# Designing a minibinder against a Bacteroidota RNA polymerase sigma factor

The target was an RNA polymerase sigma factor from Bacteroidota, possibly a single domain of it.

Target sequence: MSVSENAISDKQLAHGCTSNDRRSQEALYKRYYNPMMALCSRYVRNREDAVEVLHTGLLKIFQNIGSYDEKKSALITWIHTIMVRTAIDFLRKKNPMTQEVEWTEAIEPEIQASVLVDKSGEEIMNFLKQLPQTTAIVFNLYVIEGHNHKEIGKLLNISDGTSKWHLSEAKNQLAKLIKTKAIA

Starting binder sequence: HITPVDQFERAIDPVVRTLGNAISVRRFVRRLFDVFKDLLNEEEQKEFWRRADRVARKYGFSLDQ

This is the structural model for those sequences.
């Protein structure tokens, strides 16, 4: 029986996955499943859709791992890039605007008392989950992924003005959530 | 009790780790600051940048141009 998956370096995982070694593929899946699901959940809130995005992205990872270059980036960074692209492609296919019904409504922090506060260092990212979905997506694409509002508009099939509005709304709602947590 | 700057530092760390290059990290930190700066007083704004720089250097990046 092999040593635990945590003993295998990312370099060894990438090498094994390039050779289609099943144990390396399972180890990569186990090591990165939670980070990948957390990432997918920032873009897709329906659990079955998020799992679909994750598995689609995993297929792309395994198909392309031979081109991964550890000198250019950490494995987690490379995986992140593929997963974000997969999530964006999924959103364009589904057109999230036709599924979003509450563009202007905020999720009340008090109503979200049942939302588990993440005990890791990612509390602000958990607050993003409390925003209307498109507002949170715009925040992620603009602040984290670095897209401008015109690019976001094309990705989500909204105007650049609507994208700017969502960023402003994200700022307002996140500020309220952060002030509430800071007081507590 | 966790201050707003503490929450920002905790959010910055995993993102900086995954972005993986200085240009993306600088853009992320600047945009994050610009979104939230009105929540922060002058001292907290200075502390935000100190902590963001510490996280960036932890992962081998400089916030300086």

Nothing here was measured: every structure and every effect on binding is a computed prediction.

## The binder's N-terminus and first helix

The first step made the substitution H1S in the binder's N-terminal loop. H1 had rested against the target's A182 and I183 and formed a hydrogen bond to the A182 backbone. The change was predicted to be harmless but brought no gain, so the starting sequence remained the working design. Serine only grazed target residues K181, A182 and A184, while binder L19 picked up a backbone hydrogen bond to target T77. A chain end is often mobile, which may explain why its contacts could be given up so cheaply.

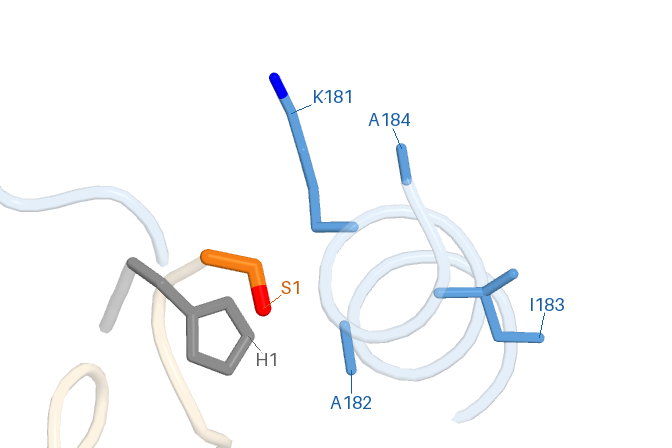
H1S beside target residues K181, A182, I183 and A184, with the old side chain in gray, the new one in orange and the target's residues in blue. In every panel, a dashed line is a polar contact in that particular model; the text counts only contacts that most of the models share.

The next step combined Q7M and N21K in the first helix. Q7 had leaned on the target's I124, and N21 had no lasting partner on the target. Computed binding went up, and this variant became the working design. M7 kept I124 and also reached target E123, I178, K181 and A182, while K21 lay against target I76. Elsewhere, binder R10 formed a salt bridge with target E123, although H1 slipped off target A182. Methionine is flexible and nonpolar, so it plausibly suited the space between the two target isoleucines better than glutamine's polar amide. Because the substitutions came together, neither could be given the credit alone.

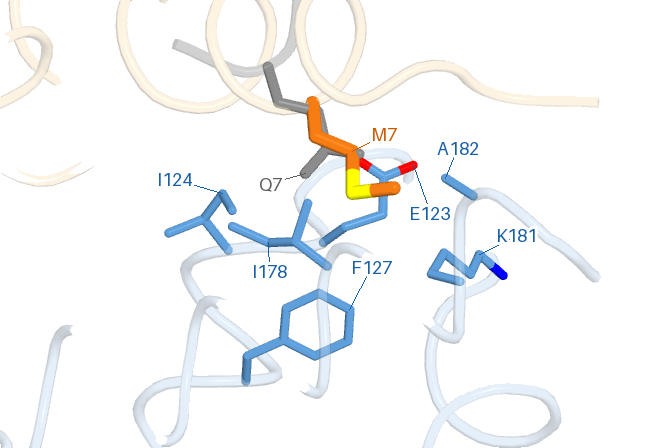
Q7M among target residues E123, I124, F127, I178, K181 and A182.

M7W then put tryptophan in place of the methionine that spanned the target's E123, I124, I178, K181 and A182. The variant ranked far lower and was dropped. W7 still touched E123, but otherwise lay against target F127 and L174. Binder I2, P4 and F8 lost their respective contacts with target E123, A182 and I124. The rigid indole ring probably could not fit where methionine had, and its new contacts came at its neighbors' expense.

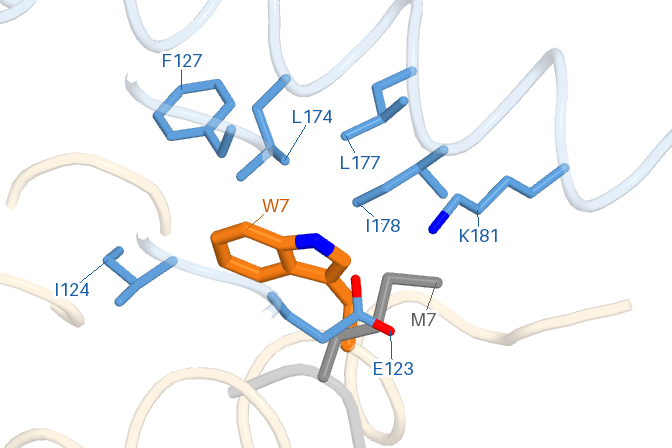
M7W with target residues E123, I124, F127, L174, L177, I178 and K181.

F8Y and F28W were tried together, one in each of the first two helices. F8 had sat against the target's I124 and I178, and F28 against its V143 and I144. By the model, the pair made the design much less likely to bind, and it was discarded. The complex could not be placed reliably, so there were no new contacts to interpret. A hydroxyl among nonpolar side chains or an oversized ring could each have been costly, but this step could not separate them.

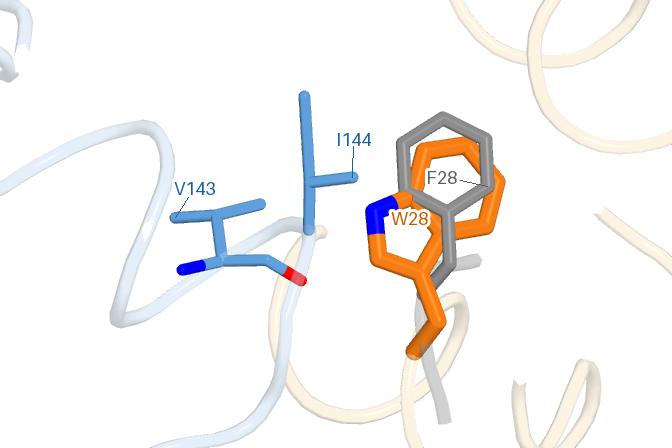
F28W shown with target residues V143 and I144.

In the N-terminal loop, I2F replaced an isoleucine that touched the target's E123 and K181. Computed binding went down, and I2 was kept. F2 retained both partners and added target A182, but binder M7 lost K181 and A182 and met target F127 instead. The ring may have competed with the methionine for the same surface. A residue can gain contacts of its own while the interface as a whole suffers.

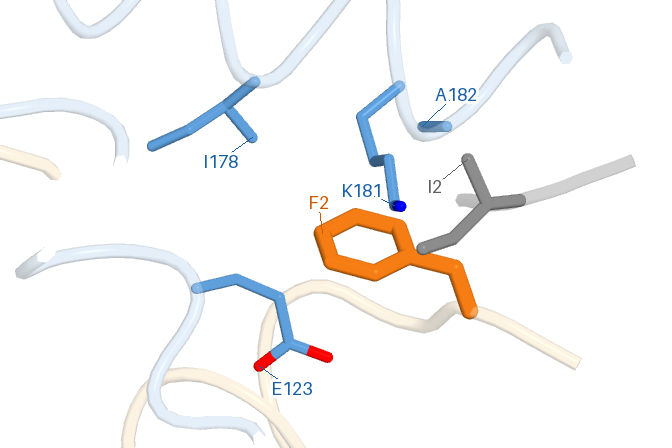
I2F next to target residues E123, I178, K181 and A182.

The following step paired A11F with T18E along the first helix. A11 had touched the target's I124, and T18 its A38. The variant ranked about level with the working design and was not adopted. F11 extended over target I124, M125, L128, F139 and I144, while E18 kept A38 and made a salt bridge with target R42. Meanwhile, binder M7, R31 and L39 lost their respective contacts with target A182, V143 and I178. These losses may have offset the gains, or one substitution may have cancelled the other.

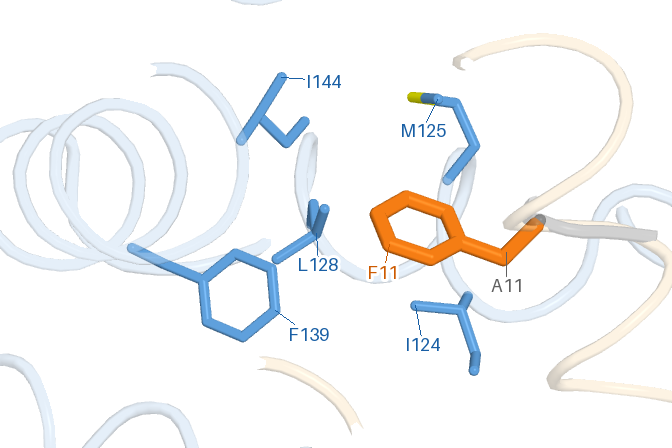
A11F with target residues I124, M125, L128, F139 and I144.

## The binder's second helix

R31T and D38K changed two charged residues of the second helix. R31 had formed hydrogen bonds to the backbone of the target's Y142, G146 and H147, where a helix gives way to a loop, and D38 had made a salt bridge with target K171. Together they were predicted to be very harmful, and neither was carried forward.

The binder shifted on the target. T31 touched target F139, V143 and K171 without the old hydrogen bonds, K38 found no consistent partner, and binder I2 and P4 lost contacts near the N-terminus. Threonine was probably too short to reach the backbone groups that arginine had held, and lysine put a positive charge where a negative one had complemented K171. Either could have unsettled the complex.

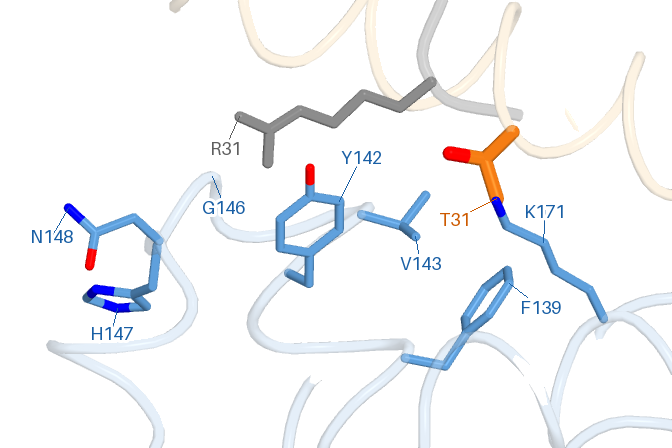
R31T with target residues F139, Y142, V143, G146, H147, N148 and K171.

Next came F36L with D38V. F36 had nestled against the target's F139, L174 and I178, near the salt bridge between D38 and target K171. This combination was predicted to diminish binding and was set aside. L36 only brushed target L174 and I178, and V38 made little more than glancing contact with target A175. Leucine likely filled the hydrophobic patch less well, and valine could not pair with a lysine, though the share of each in the loss was unknown.

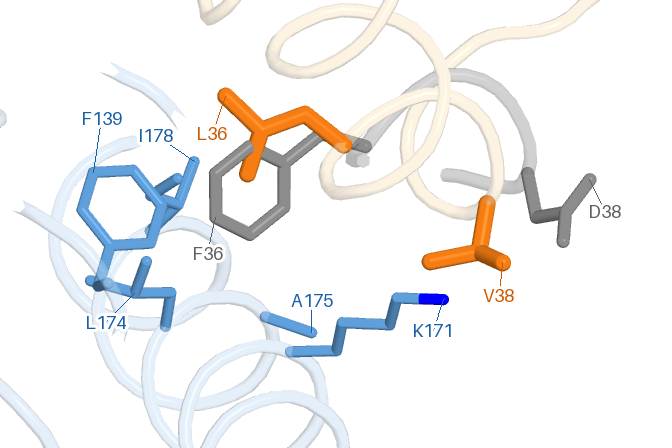
F36L and D38V near target residues F139, K171, L174, A175 and I178.

Another step joined L32I to F36A. L32 had rested on the target's V143, and F36 again started out against target F139, L174 and I178. Computed binding fell sharply, leaving the working design as it was. I32 still touched V143, but A36 no longer held any contact with the target. Binder F8 and V35 picked up target L174 and F139, respectively, apparently without making up the difference. Removal of the ring was the likelier cause, in keeping with the leucine variant, although isoleucine's poorer fit to a helix may have contributed.

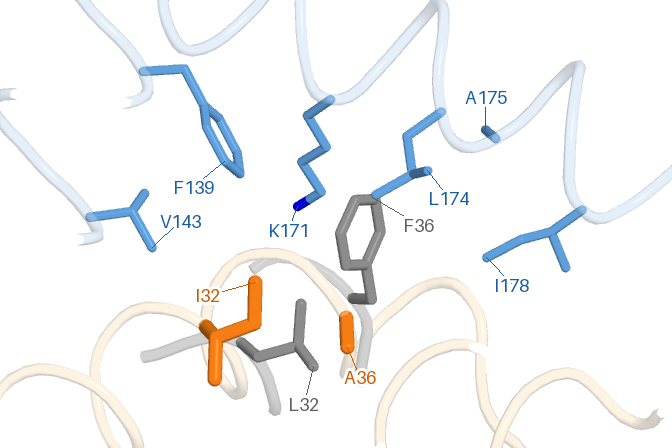
F36A and L32I with target residues F139, V143, K171, L174, A175 and I178.

## Around the target's R42 and I76 and its Y142–H147 segment

L19E altered the later part of the binder's first helix, where leucine had only skimmed the target's P35, L39, R42, H80 and I144. The substitution was predicted to boost binding and entered the working design alongside M7 and K21. E19 lay against target L39, formed a salt bridge with R42 and made a hydrogen bond to H80. It also came close to the like charge of target E145, evidently at a tolerable cost. As this substitution was made alone, the gain belonged to it. The likely reason was that a loosely fitting nonpolar residue gave way to one that complemented its polar neighbors.

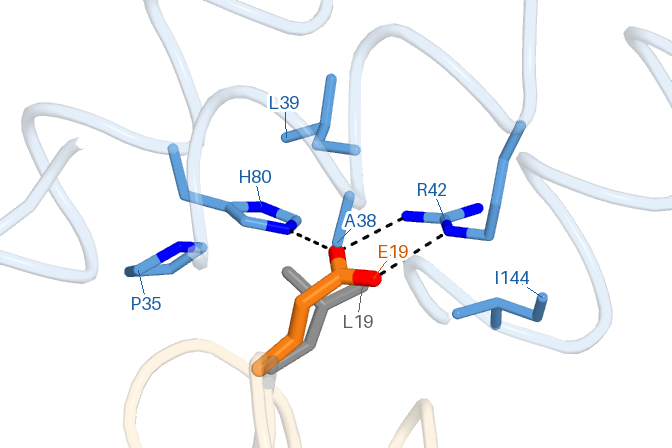
L19E among target residues P35, A38, L39, R42, H80 and I144.

F28Y added a hydroxyl to the second-helix ring that lay on the target's V143 and I144. Computed binding was essentially unchanged, and phenylalanine stayed. Y28 kept both partners, though binder V15 lost touch with I144. The ring seemed to do the work here, with the hydroxyl accommodated but adding nothing.

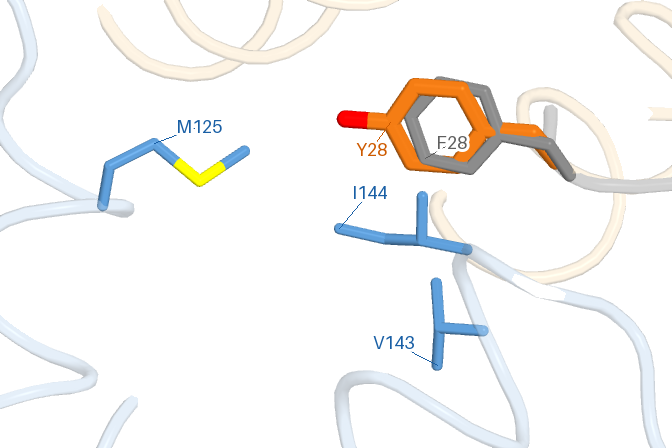
F28Y beside target residues M125, V143 and I144.

K21Q removed the charge from the binder residue that leaned on the target's I76. By the model, the design was neither more nor less likely to bind, so K21 was retained. Glutamine touched I76 as lysine had, and binder P14 lost its contact with target E122. The positive charge at position 21 therefore appeared dispensable.

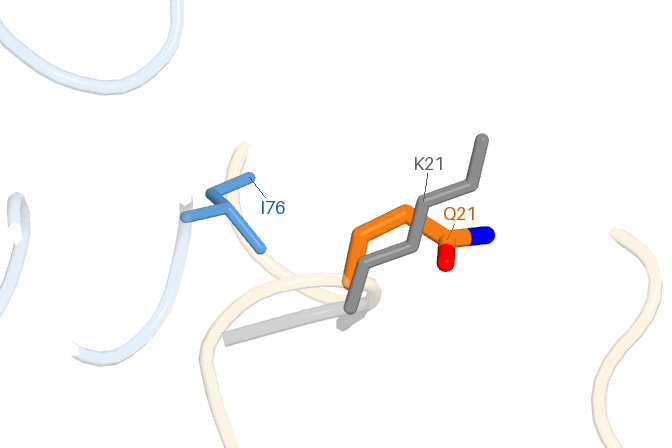
K21Q next to target residue I76.

R31K was then combined with K46E. R31 had held the backbone of the target's Y142, G146 and H147, whereas K46, in the binder's third helix, had no regular contact with the target. The pair was predicted to be harmless, without earning a place in the working design. K31 preserved the same backbone hydrogen bonds, and E46 remained off the interface. Set beside the threonine variant, this suggested that position 31 needed a long, positively charged hydrogen-bond donor, which either arginine or lysine could supply.

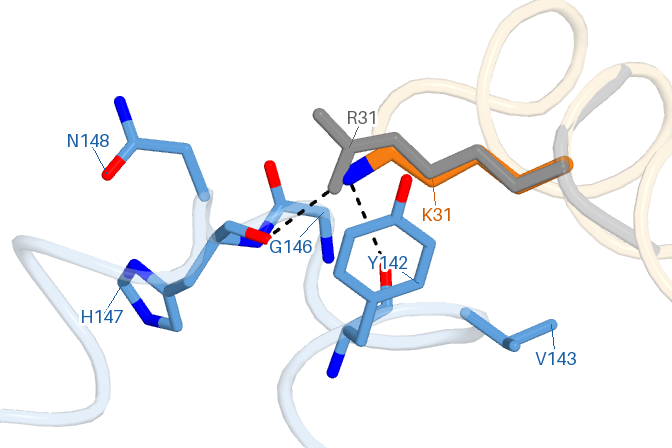
R31K with target residues Y142, V143, G146, H147 and N148.

## The edges of the interface

H1M and K21P changed residues at opposite ends of the binder's first-helix region. In the working design, H1 only grazed the target's A184, and K21 rested on target I76. The variant ranked about the same and was not kept. M1 settled against A184, while P21 just brushed target I76 and T77. Proline usually disrupts a helix, so its tolerance hinted that position 21 contributed little. That pointed toward Q7M as the source of their earlier joint gain, without proving it.

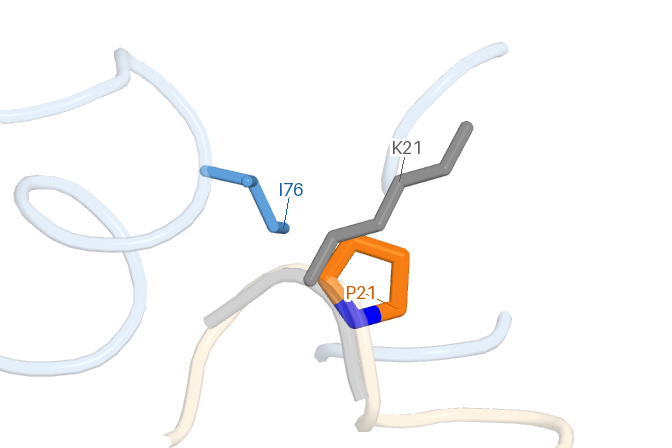
K21P beside target residue I76.

H1W placed a large aromatic residue at the N-terminus, where histidine had been in faint contact with the target's A184. Computed binding held steady, and H1 remained. W1 made only a light contact with target A182. Like serine and methionine before it, tryptophan seemed to find little to grip at this exposed end.

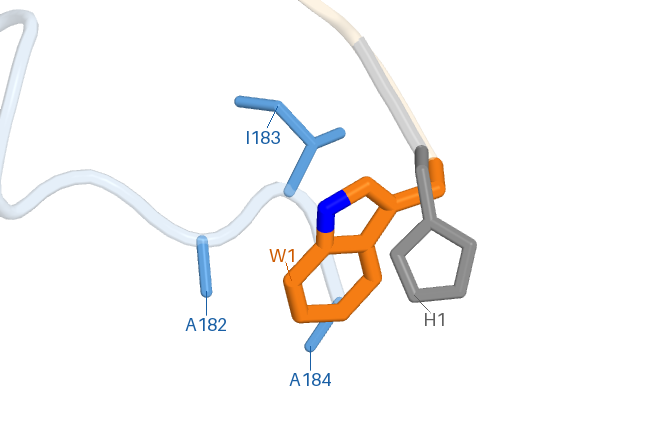
H1W near target residues A182, I183 and A184.

## The whole interface

The best design overall carried Q7M, L19E and N21K. It ranked far higher than the starting binder, and its interface was predicted with confidence.

Final binder sequence: HITPVDMFERAIDPVVRTEGKAISVRRFVRRLFDVFKDLLNEEEQKEFWRRADRVARKYGFSLDQ

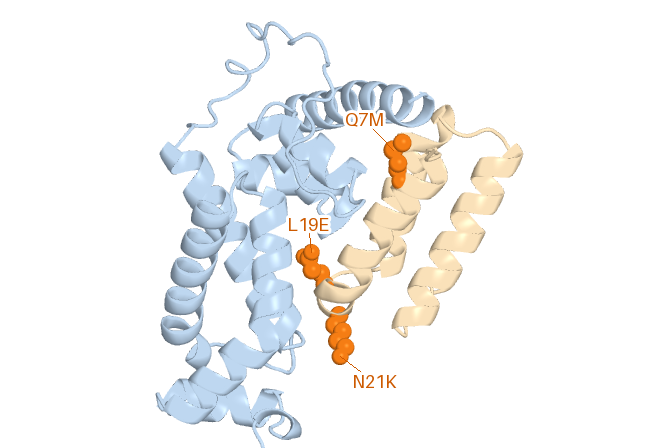
The whole final complex, with the target in pale blue, the binder in pale orange and the side chains that differ from the start as orange spheres.

The predictions favored a well-fitted hydrophobic core against the target's I124, F139, V143, I144, L174 and I178. On the binder, this meant a flexible methionine at position 7, phenylalanine at 8 and 36, and phenylalanine or tyrosine at 28, although the evidence for 8 and 36 came from paired substitutions.

Around that core, they favored matched polar groups: glutamate at binder position 19 for target R42 and H80, and arginine or lysine at 31 for the backbone of target Y142, G146 and H147. Aspartate at 38, facing target K171, also looked worth keeping, though it was never changed alone. Binder positions 1 and 21 accepted varied side chains and offered little further gain.

The predictions argued against bulky rings at binder positions 2 and 7, and against combining tyrosine at 8 with tryptophan at 28. They also disfavored variants that shrank F36, shortened R31 to threonine or removed the negative charge at 38.